Researcher: The target is a zinc-dependent alcohol dehydrogenase.

Its sequence is: MKEMKTTPQQTEGTETKSKKALGDKMKAIVIHNFGDGNVLQQEEVTIPKIEQDDILVKVQAAGINPIDWKVRQGYREDFLQNNNPGILGWDVAGTVIEVGDLVTRFKPGDKIYANPSAARNGAYAEYIAIRSYEAALVPKSISVTEAAGVPLAAQTAWTGLFDKANLKADQKVLIHGASGGVGTFAVQLAKIAGAYVIGTCSKTNIDMVKSIGADQVIDYKNEDFSTKLKNIDVVLDTIGGDTQVKSLKVLKAGGILVSTVGINAAEKSPRPDVKTIGYYSIGNGAKLAEIGGLIEKGLIKIIIDRTFPLENVREAHQLSETHHAKGKIILTIDQKTNG

The starting minibinder is: KISKEILKKFMEQFKENGYDEVFSELDEDDLSDETVFELFKKNAEKLGLLDPDGKPDYDYFMFNFAQVFEENGSDLDEDEFDEIFNVFRKFFKQ

The two are predicted to dock like this:
């Protein structure tokens, strides 16, 4: 014998001060191991317990981002040590169900969106626990499904253009991957800031990238931007590799390259008269609320390539891994409720 | 009580994120929970610490300052964050 009981008396253990959803289960897409898309499996798991500064959110939609399949592949090696089983997805929109004791900005019934920390289990589930300060109210002008496409990509664009690069009116900005998730927000944010906006994308996306505010668009497959451009103030690099190296050639002295994919290629071909910064954006409800204000004013369009139901997450990851999605990819979580 | 070393790391994160003028009057030799909290009280409106009723509030504080704790170059580890935030949670529950 045995499998002894975890506690012989089965009496209530003293919990921490966090609230817990005892006995309740939810549908989630989990991983037990790192790997390719085959590790993504649907299971019933316990609804997350919340801490004093958490909100519990009934997930309506989740955005797909490269970090999702990078973590799936083992990019964050400790993820499965801290989250058992692992749940991916760090772009979310849904309805608040419960709030922790320190939460004053939200109440049950509020519709929120967020880019939660990738250290915690994510949104590929019916429920997620989110730090209150990571979240903002969904703008009333957009659907909850659309809102799930905003937090990570828009905050990544904001952080690169404004917090890191200090982009100003009348400056020239070159945005690589201008038709992608981050790129479509970056074009619009840069234009709102009064910059001259140059985007790179494939030929089929030129009209869309112009329609969201780009002043000039370069087809990267048929043109070499490094022979066509000079005196660029800011480069937002979502591509890396040879593109990052070529971007250094078009920057003016004192210009800056900010990269979501690191600066290793730029280190191999340095330009000492420019700045290069690799960065990763962290969820910030205040920044997201500012972005939400721009969305409410109709100044930002949310470009969605495709939605998939949660059970089709493998196809959604395959599309994301091509790096050719037009805007954002969204998972919808169909929960059987009328409200 | 938060150690002076942890308080220095905490204050430097704020300075690196554009709040250096709020903390410019604070001498490193005088760092303590009390001196940092008094500085926060003195600058509560500028720091965005107040709820709509004008009272200090943890959730509004974190809403305005979460980025200072997550940026590149933070010297604070997870235990040091927890120590600071446990003290600040008590401050804001008053």
């Amino acid at each position: 014998m045995k499998e002894m009981k975890t506690t012989p008396q089965q009496t209530e253990g003293t919990e921490t001060k966090s609230k817990k959803a005892l006995g309740d289960k939810m549908k989630a897409i989990v991983i037990h191991n790192f790997g390719d898309g085959n590790v993504l499996q649907q299971e019933e798991v316990t609804i997350p317990k919340i801490e004093q500064d958490d909100i519990l959110v009934k997930v309506q939609a989740a955005g797909i981002n490269p970090i999702d399949w990078k973590v799936r592949q083992g990019y964050r090696e400790d993820f499965l040590q801290n989250n058992n089983p692992g749940i991916l997805g760090w772009d979310v929109a849904g309805t608040v169900i419960e709030v922790g004791d320190l939460v004053t900005r939200f109440k049950p019934g509020d519709k929120i969106y967020a880019n939660p920390s990738a250290a915690r289990n994510g949104a590929y589930a019916e429920y997620i626990a989110i730090r209150s300060y990571e979240a903002a109210l969904v703008p009333k002008s957009i659907s909850v499904t659309e809102a799930a496409g905003v937090p990570l990509a828009a905050q990544t664009a904001w952080t690169g253009l404004f917090d890191k690069a200090n982009l100003k009116a009348d400056q020239k900005v070159l945005i690589h991957g201008a038709s992608g998730g981050v790129g479509t927000f970056a074009v619009q944010l840069a234009k709102i800031a009064g910059a001259y906006v140059i985007g790179t994308c494939s030929k089929t996306n030129i009209d869309m990238v112009k329609s969201i505010g780009a002043d000039q668009v370069i087809d990267y497959k048929n043109e070499d931007f490094s022979t066509k451009l000079k005196n660029i103030d800011v480069v937002l690099d979502t591509i890396g590799g040879d593109t990052q190296v070529k971007s250094l050639k078009v920057l003016k002295a004192g210009g800056i390259l900010v990269s979501t994919v690191g600066i290793n290629a730029a280190e191999k071909s340095p330009r000492p008269d420019v700045k290069t910064i690799g960065y990763y954006s962290i969820g910030n409800g205040a920044k997201l609320a500012e972005i939400g204000g721009l969305i409410e004013k109709g100044l930002i369009k949310i470009i969605i390539d495709r939605t998939f139901p949660l059970e089709n997450v493998r196809e959604a990851h395959q599309l994301s891994e091509t790096h050719h999605a037009k805007g954002k990819i969204i998972l919808t979580i169909d929960q059987k409720t009328n409200g | 009580k938060i150690s002076k070393e942890i308080l220095k790391k905490f204050m430097e994160q704020f300075k690196e994120n554009g709040y250096d003028e709020v903390f410019s009057e604070l001498d490193e030799d005088d760092l303590s929970d009390e001196t940092v909290f008094e500085l926060f009280k003195k600058n509560a409106e500028k720091l965005g610490l107040l709820d709509p009723d004008g009272k200090p509030d943890y959730d509004y504080f974190m809403f305005n300052f979460a980025q200072v704790f997550e940026e590149n170059g933070s010297d604070l580890d997870e235990d040091e964050f927890d120590e600071i935030f446990n003290v600040f949670r008590k401050f804001f529950k008053q």

Modeller: All the structures and outcomes here are computed, and none is measured.

Researcher: Take D to F at position 59 of the binder. The aspartate lies against target V103 and R105, hydrogen bonding to S132 and the backbone of T104 and R105. What happens?

Modeller: The variant ranks far worse than the start, which stays the running best. No reliable pose emerges. A bulky ring probably cannot replace a small hydrogen bond acceptor in this polar spot.

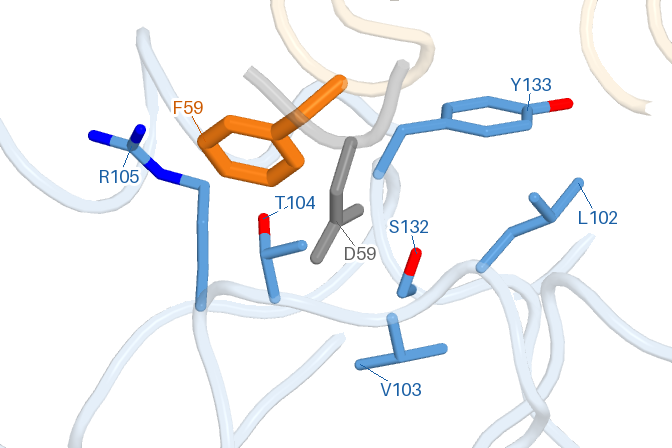
D to F at position 59, with the old side chain gray, the new one orange, and target residues including T104, R105 and S132 blue. Only one of the repeated predictions is pictured each time, with dashes for its possible hydrogen bonds; the text counts only contacts that most of the models share.

Researcher: And F to V at position 85, where the phenylalanine has no stable target contact?

Modeller: That ranks better and becomes the running best. Valine only grazes target Y133, but binder F81 now meets target Y133 and I282, and binder R89 gains a salt bridge to target E51. Less bulk may let this helix settle closer.

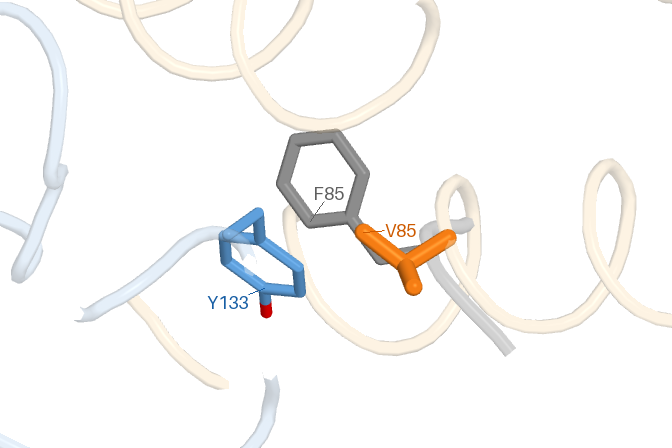
F to V at position 85 beside target Y133, with the old binder overlaid on the new pose.

Researcher: What about E to S at position 78, D to N at position 79 and R to K at position 89? In that order, the old residues hydrogen bond to target S117 and A118, pair with R76, and pair with E51 and D53.

Modeller: The ranking is about level, so the running best stays. Positions 78 and 79 lose their contacts, while lysine keeps the bridge to target D53. The lost interactions may contribute little, unless the edits offset each other.

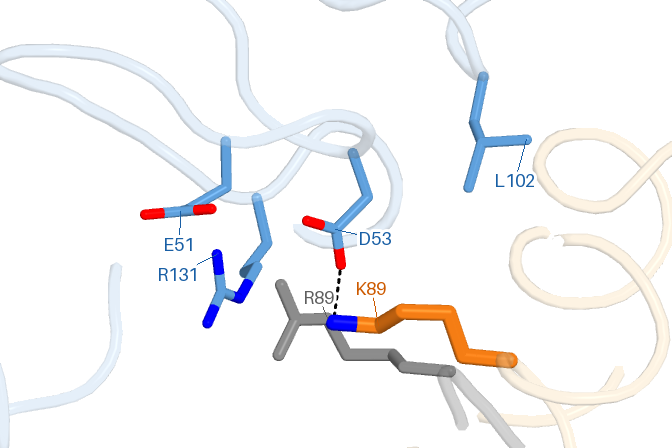
R to K at position 89, with target E51, D53 and R131.

Researcher: Consider Y to V at position 60, F to N at position 63 and F to L at position 81. On the target, the first ring touches R105, the second R105, G285 and A286, and the third Y133 and I282.

Modeller: Together they rank far worse. The pose moves, positions 60 and 81 disengage, and the asparagine hydrogen bonds along target N284 to A286. Polar bonds seem a poor exchange for aromatic packing, though no edit is isolated.

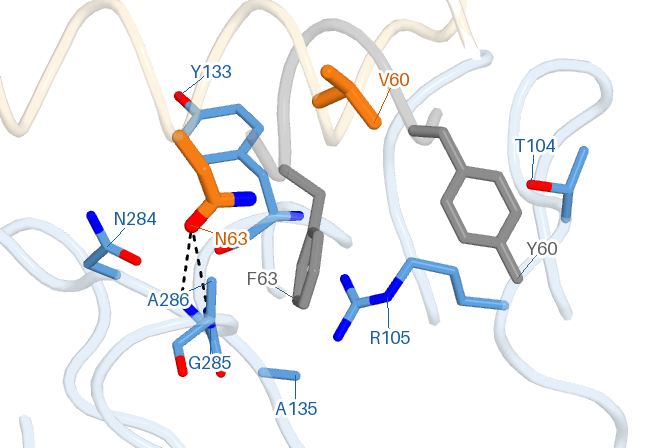
F to N at position 63 and Y to V at position 60, with target R105, N284 and A286.

Researcher: How does D to Y at position 75 fare? This loop residue has no lasting target contact.

Modeller: It ranks worse. Tyrosine finds no partner either, while binder A66 and F81 come away from target Y133, and F81 from target I282. Local contacts do not explain that indirect effect.

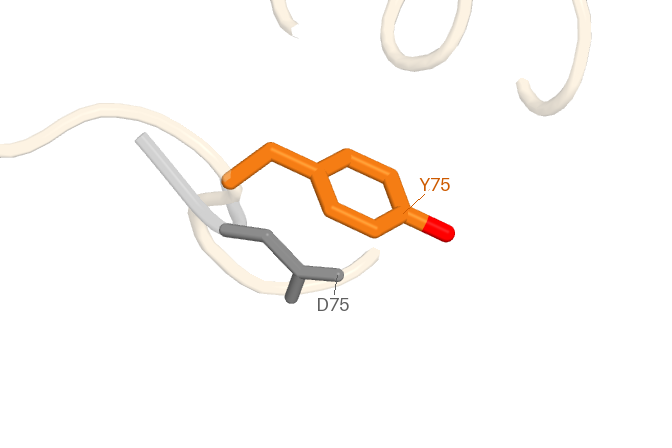
D to Y at position 75, with the old binder overlaid and no target residue close enough to draw.

Researcher: And F to M at position 81, replacing the ring against target Y133 and I282?

Modeller: This ranks worse than the running best. Methionine holds neither contact, and binder E78 loses its hydrogen bond to target S117. A rigid, flat ring probably suits this surface better than a flexible chain.

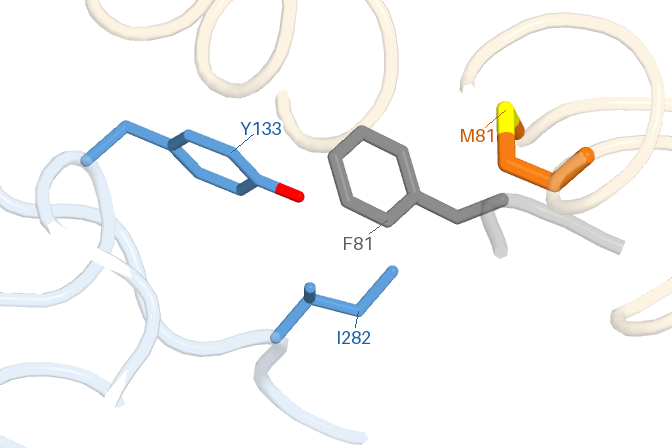
F to M at position 81, with target Y133 and I282.

Researcher: What of K to E at position 41, F to N at position 63 and A to H at position 66? The lysine has no regular partner, the ring touches target R105, G285 and A286, and the alanine target Y133 and N284.

Modeller: The combination ranks worse. Glutamate stays unengaged, asparagine touches only target N284, and histidine only Y133. Losing the ring or crowding position 66 could each be responsible.

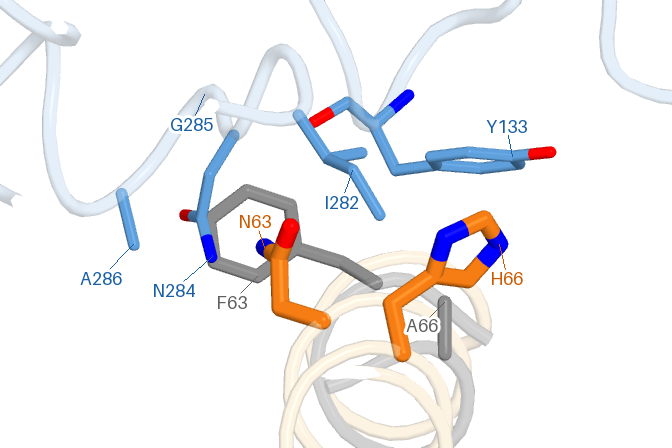
F to N at position 63 and A to H at position 66, overlaid on the new pose near target Y133 and N284.

Researcher: Take D to R at position 59, Q to R at position 67 and R to W at position 89. The old residues respectively pair with target R105, contact A286 and E290, and pair with E51 and D53.

Modeller: The variant ranks far worse and has no dependable pose. Arginine beside target R105 would be expected to repel it, and tryptophan cannot form salt bridges, but their effects cannot be separated.

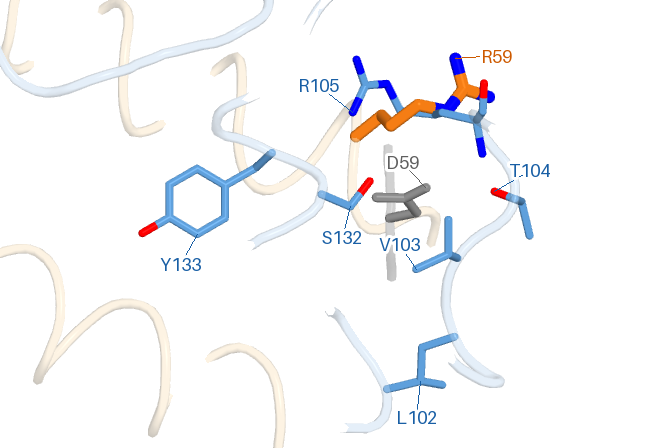
D to R at position 59, laid onto the earlier pose near target T104, R105 and S132.

Researcher: How about S to R at position 74, D to Y at position 79 and F to L at position 81? The serine's backbone bonds to target K164, the aspartate pairs with target R76, and the ring meets target Y133 and I282.

Modeller: They rank worse, and none of the new residues keeps a stable contact. The missing ring fits the methionine result, and arginine near target K164 may add repulsion.

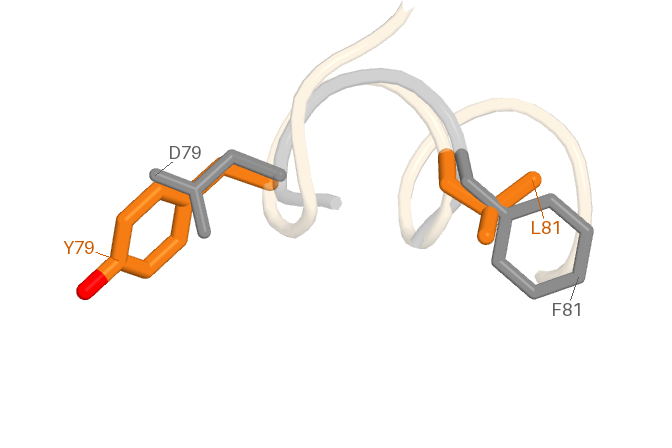
D to Y at position 79 and F to L at position 81, overlaid on the new pose with no target residue close enough to draw.

Researcher: And E to N at position 70, S to D at position 74 and D to Q at position 79? The glutamate contacts target S281, I282 and K287, the serine K164, and the aspartate R76.

Modeller: This set ranks better and is carried forward. Asparagine rests on target T159 and I282, hydrogen bonding to the I282 backbone and, through its own backbone, to K164. The new aspartate forms a salt bridge with target K164, while glutamine has no steady partner. The pose also shifts, bringing binder D59 against target S132 and Y133. The charge pair and the new seating may both help.

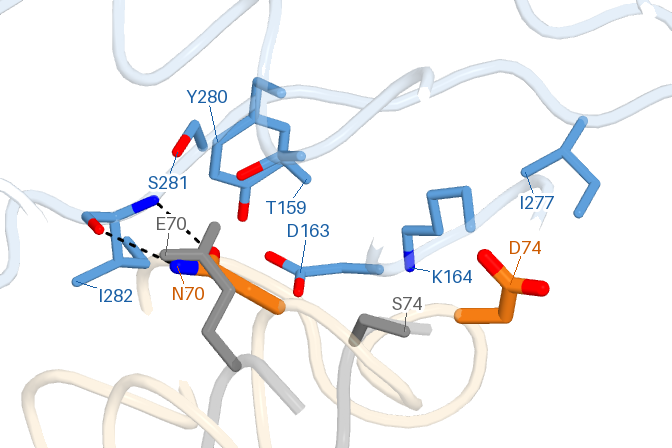
E to N at position 70 and S to D at position 74, with target T159, K164 and I282.

Researcher: What does A to Y at position 66 do? The alanine now touches target N284.

Modeller: It ranks worse. Tyrosine reaches target Y133 and I282 as well, but the pose moves and binder D59 loses its hold on target Y133. The large ring probably wedges the helix out of place.

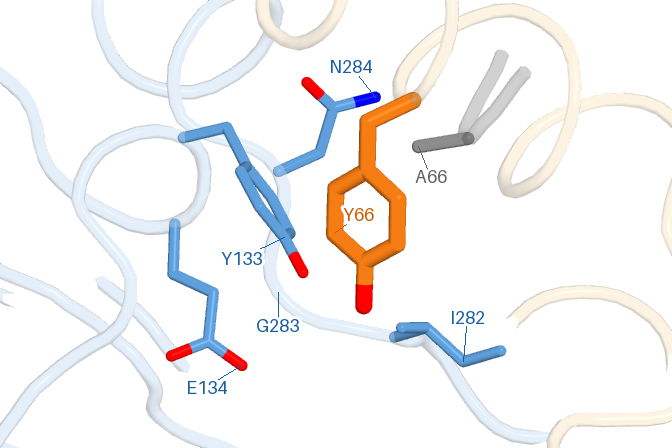
A to Y at position 66, with target Y133, I282 and N284.

Researcher: Consider D to G at position 59, F to L at position 63 and R to H at position 89. The aspartate engages target R105, S132 and Y133, the ring R105, Y133 and N284 to A286, and the arginine E51 and D53.

Modeller: That ranks far worse. Leucine retains similar packing, but glycine merely brushes target Y133, and histidine touches D53 without a salt bridge. The lost polar interactions are a likely cause.

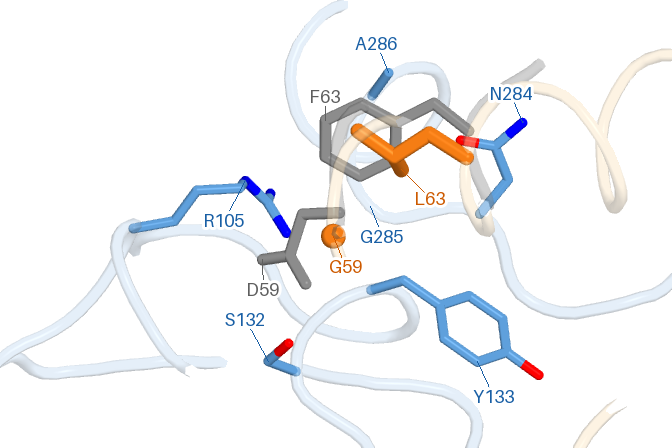
F to L at position 63 and D to G at position 59, with target R105, S132 and Y133.

Researcher: And N to L at position 70, where asparagine contacts target T159, K164 and I282?

Modeller: Leucine ranks far worse. Only packing against target I282 remains, and the pose shifts. The side chains are similar in size, which suggests that hydrogen bonding matters here.

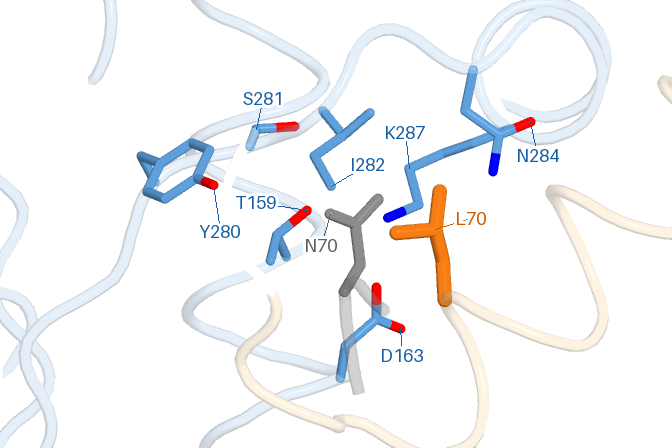
N to L at position 70, with target T159, D163 and I282.

Researcher: What about M to L at position 62, F to N at position 63 and K to A at position 93? The methionine touches target Y133, the ring R105, Y133 and N284 to A286, and the lysine Q52.

Modeller: The variant ranks worse. Leucine still meets target Y133, asparagine loses N284 and G285, and alanine hardly reaches Q52. Binder D59 also slips off target Y133. Looser packing may explain it, with no single edit established as the cause.

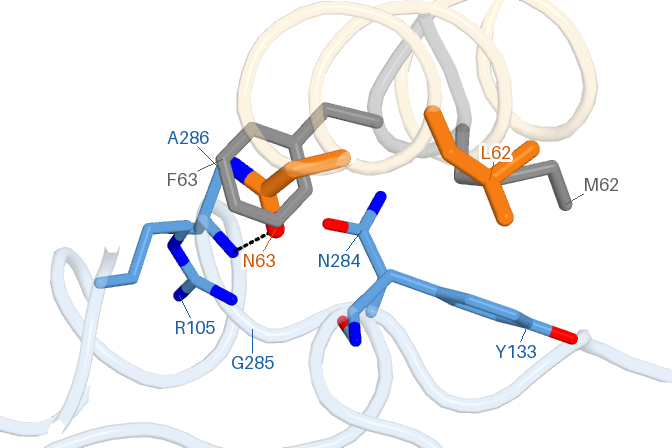
F to N at position 63 and M to L at position 62, with target R105, Y133 and A286.

Researcher: Take F to Y at position 69, N to H at position 72 and E to I at position 78. The ring touches target Y280 and I282, the asparagine grazes K164, and the glutamate engages R76 and Y280.

Modeller: These rank better and join the running best. Isoleucine nestles against target F79, Y280 and I282, tyrosine keeps I282, and histidine still grazes K164. Binder D82 gains a salt bridge to target R131. Covering the hydrophobic patch plausibly helps, though the edits share the credit.

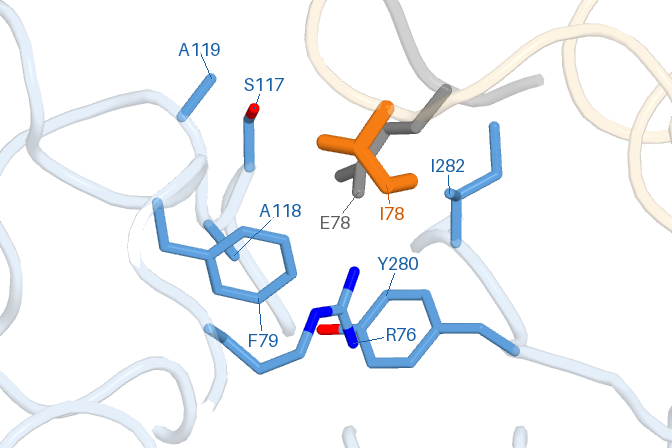
E to I at position 78, with target F79, Y280 and I282.

Researcher: How does A to G at position 66 fare? The alanine sits against target I282 and N284.

Modeller: It ranks far worse. Glycine scarcely reaches target N284, and binder N86 loses its hydrogen bond to target R131. Removing the methyl group probably costs both snug packing and helix stability.

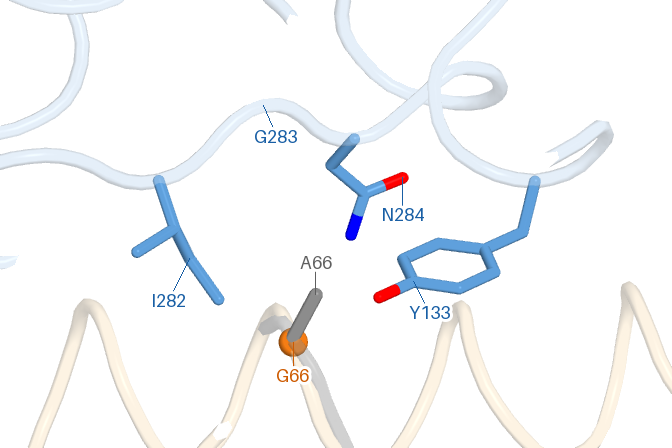
A to G at position 66, with target I282 and N284.

Researcher: And D to S at position 59, N to R at position 86 and F to H at position 92? The aspartate holds target R105, S132 and Y133, the asparagine bonds to R131, and the ring touches L102.

Modeller: Together they rank far worse. Serine only skims target R105 and histidine L102, while arginine has no stable contact. The lost acid is a likely contributor, perhaps alongside repulsion from target R131.

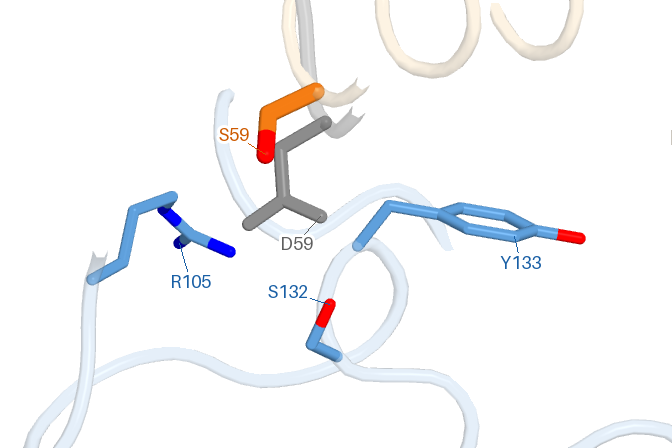
D to S at position 59, with target R105, S132 and Y133.

Researcher: Which design is best overall?

Modeller: The binder carrying Y69, N70, H72, D74, I78, Q79 and V85 ranks far better than the start, with a confidently predicted interface.

Its sequence is: KISKEILKKFMEQFKENGYDEVFSELDEDDLSDETVFELFKKNAEKLGLLDPDGKPDYDYFMFNFAQVYNEHGDDLDIQEFDEIVNVFRKFFKQ

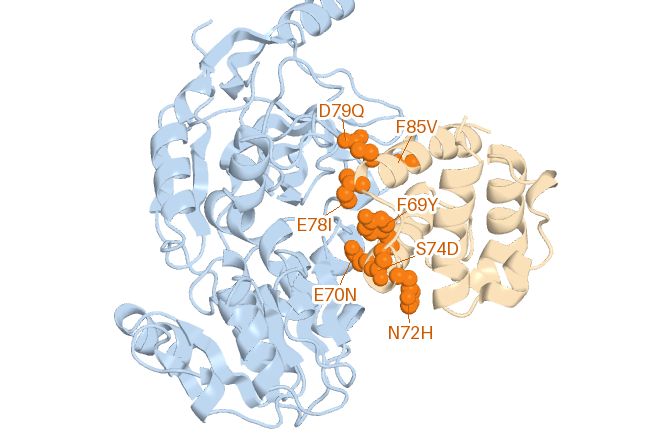
The final complex, with the target pale blue, the binder pale orange and side chains that differ from the start as orange spheres.

Researcher: What does this target want from a binder?

Modeller: The predictions favor aspartate at position 59 against target R105, S132 and Y133, alanine at 66 for a close fit, and asparagine at 70 to bond with the target's I282 backbone. They favor phenylalanine at 81 and the smaller valine at 85. Combined edits suggest a ring at 63, a hydrophobic side chain at 78, an acid at 74 facing target K164, and a positive charge at 89 facing target D53. They argue against losing the acid at 59, glycine or a large ring at 66, leucine at 70, tyrosine at 75, and removing the rings at 63 and 81.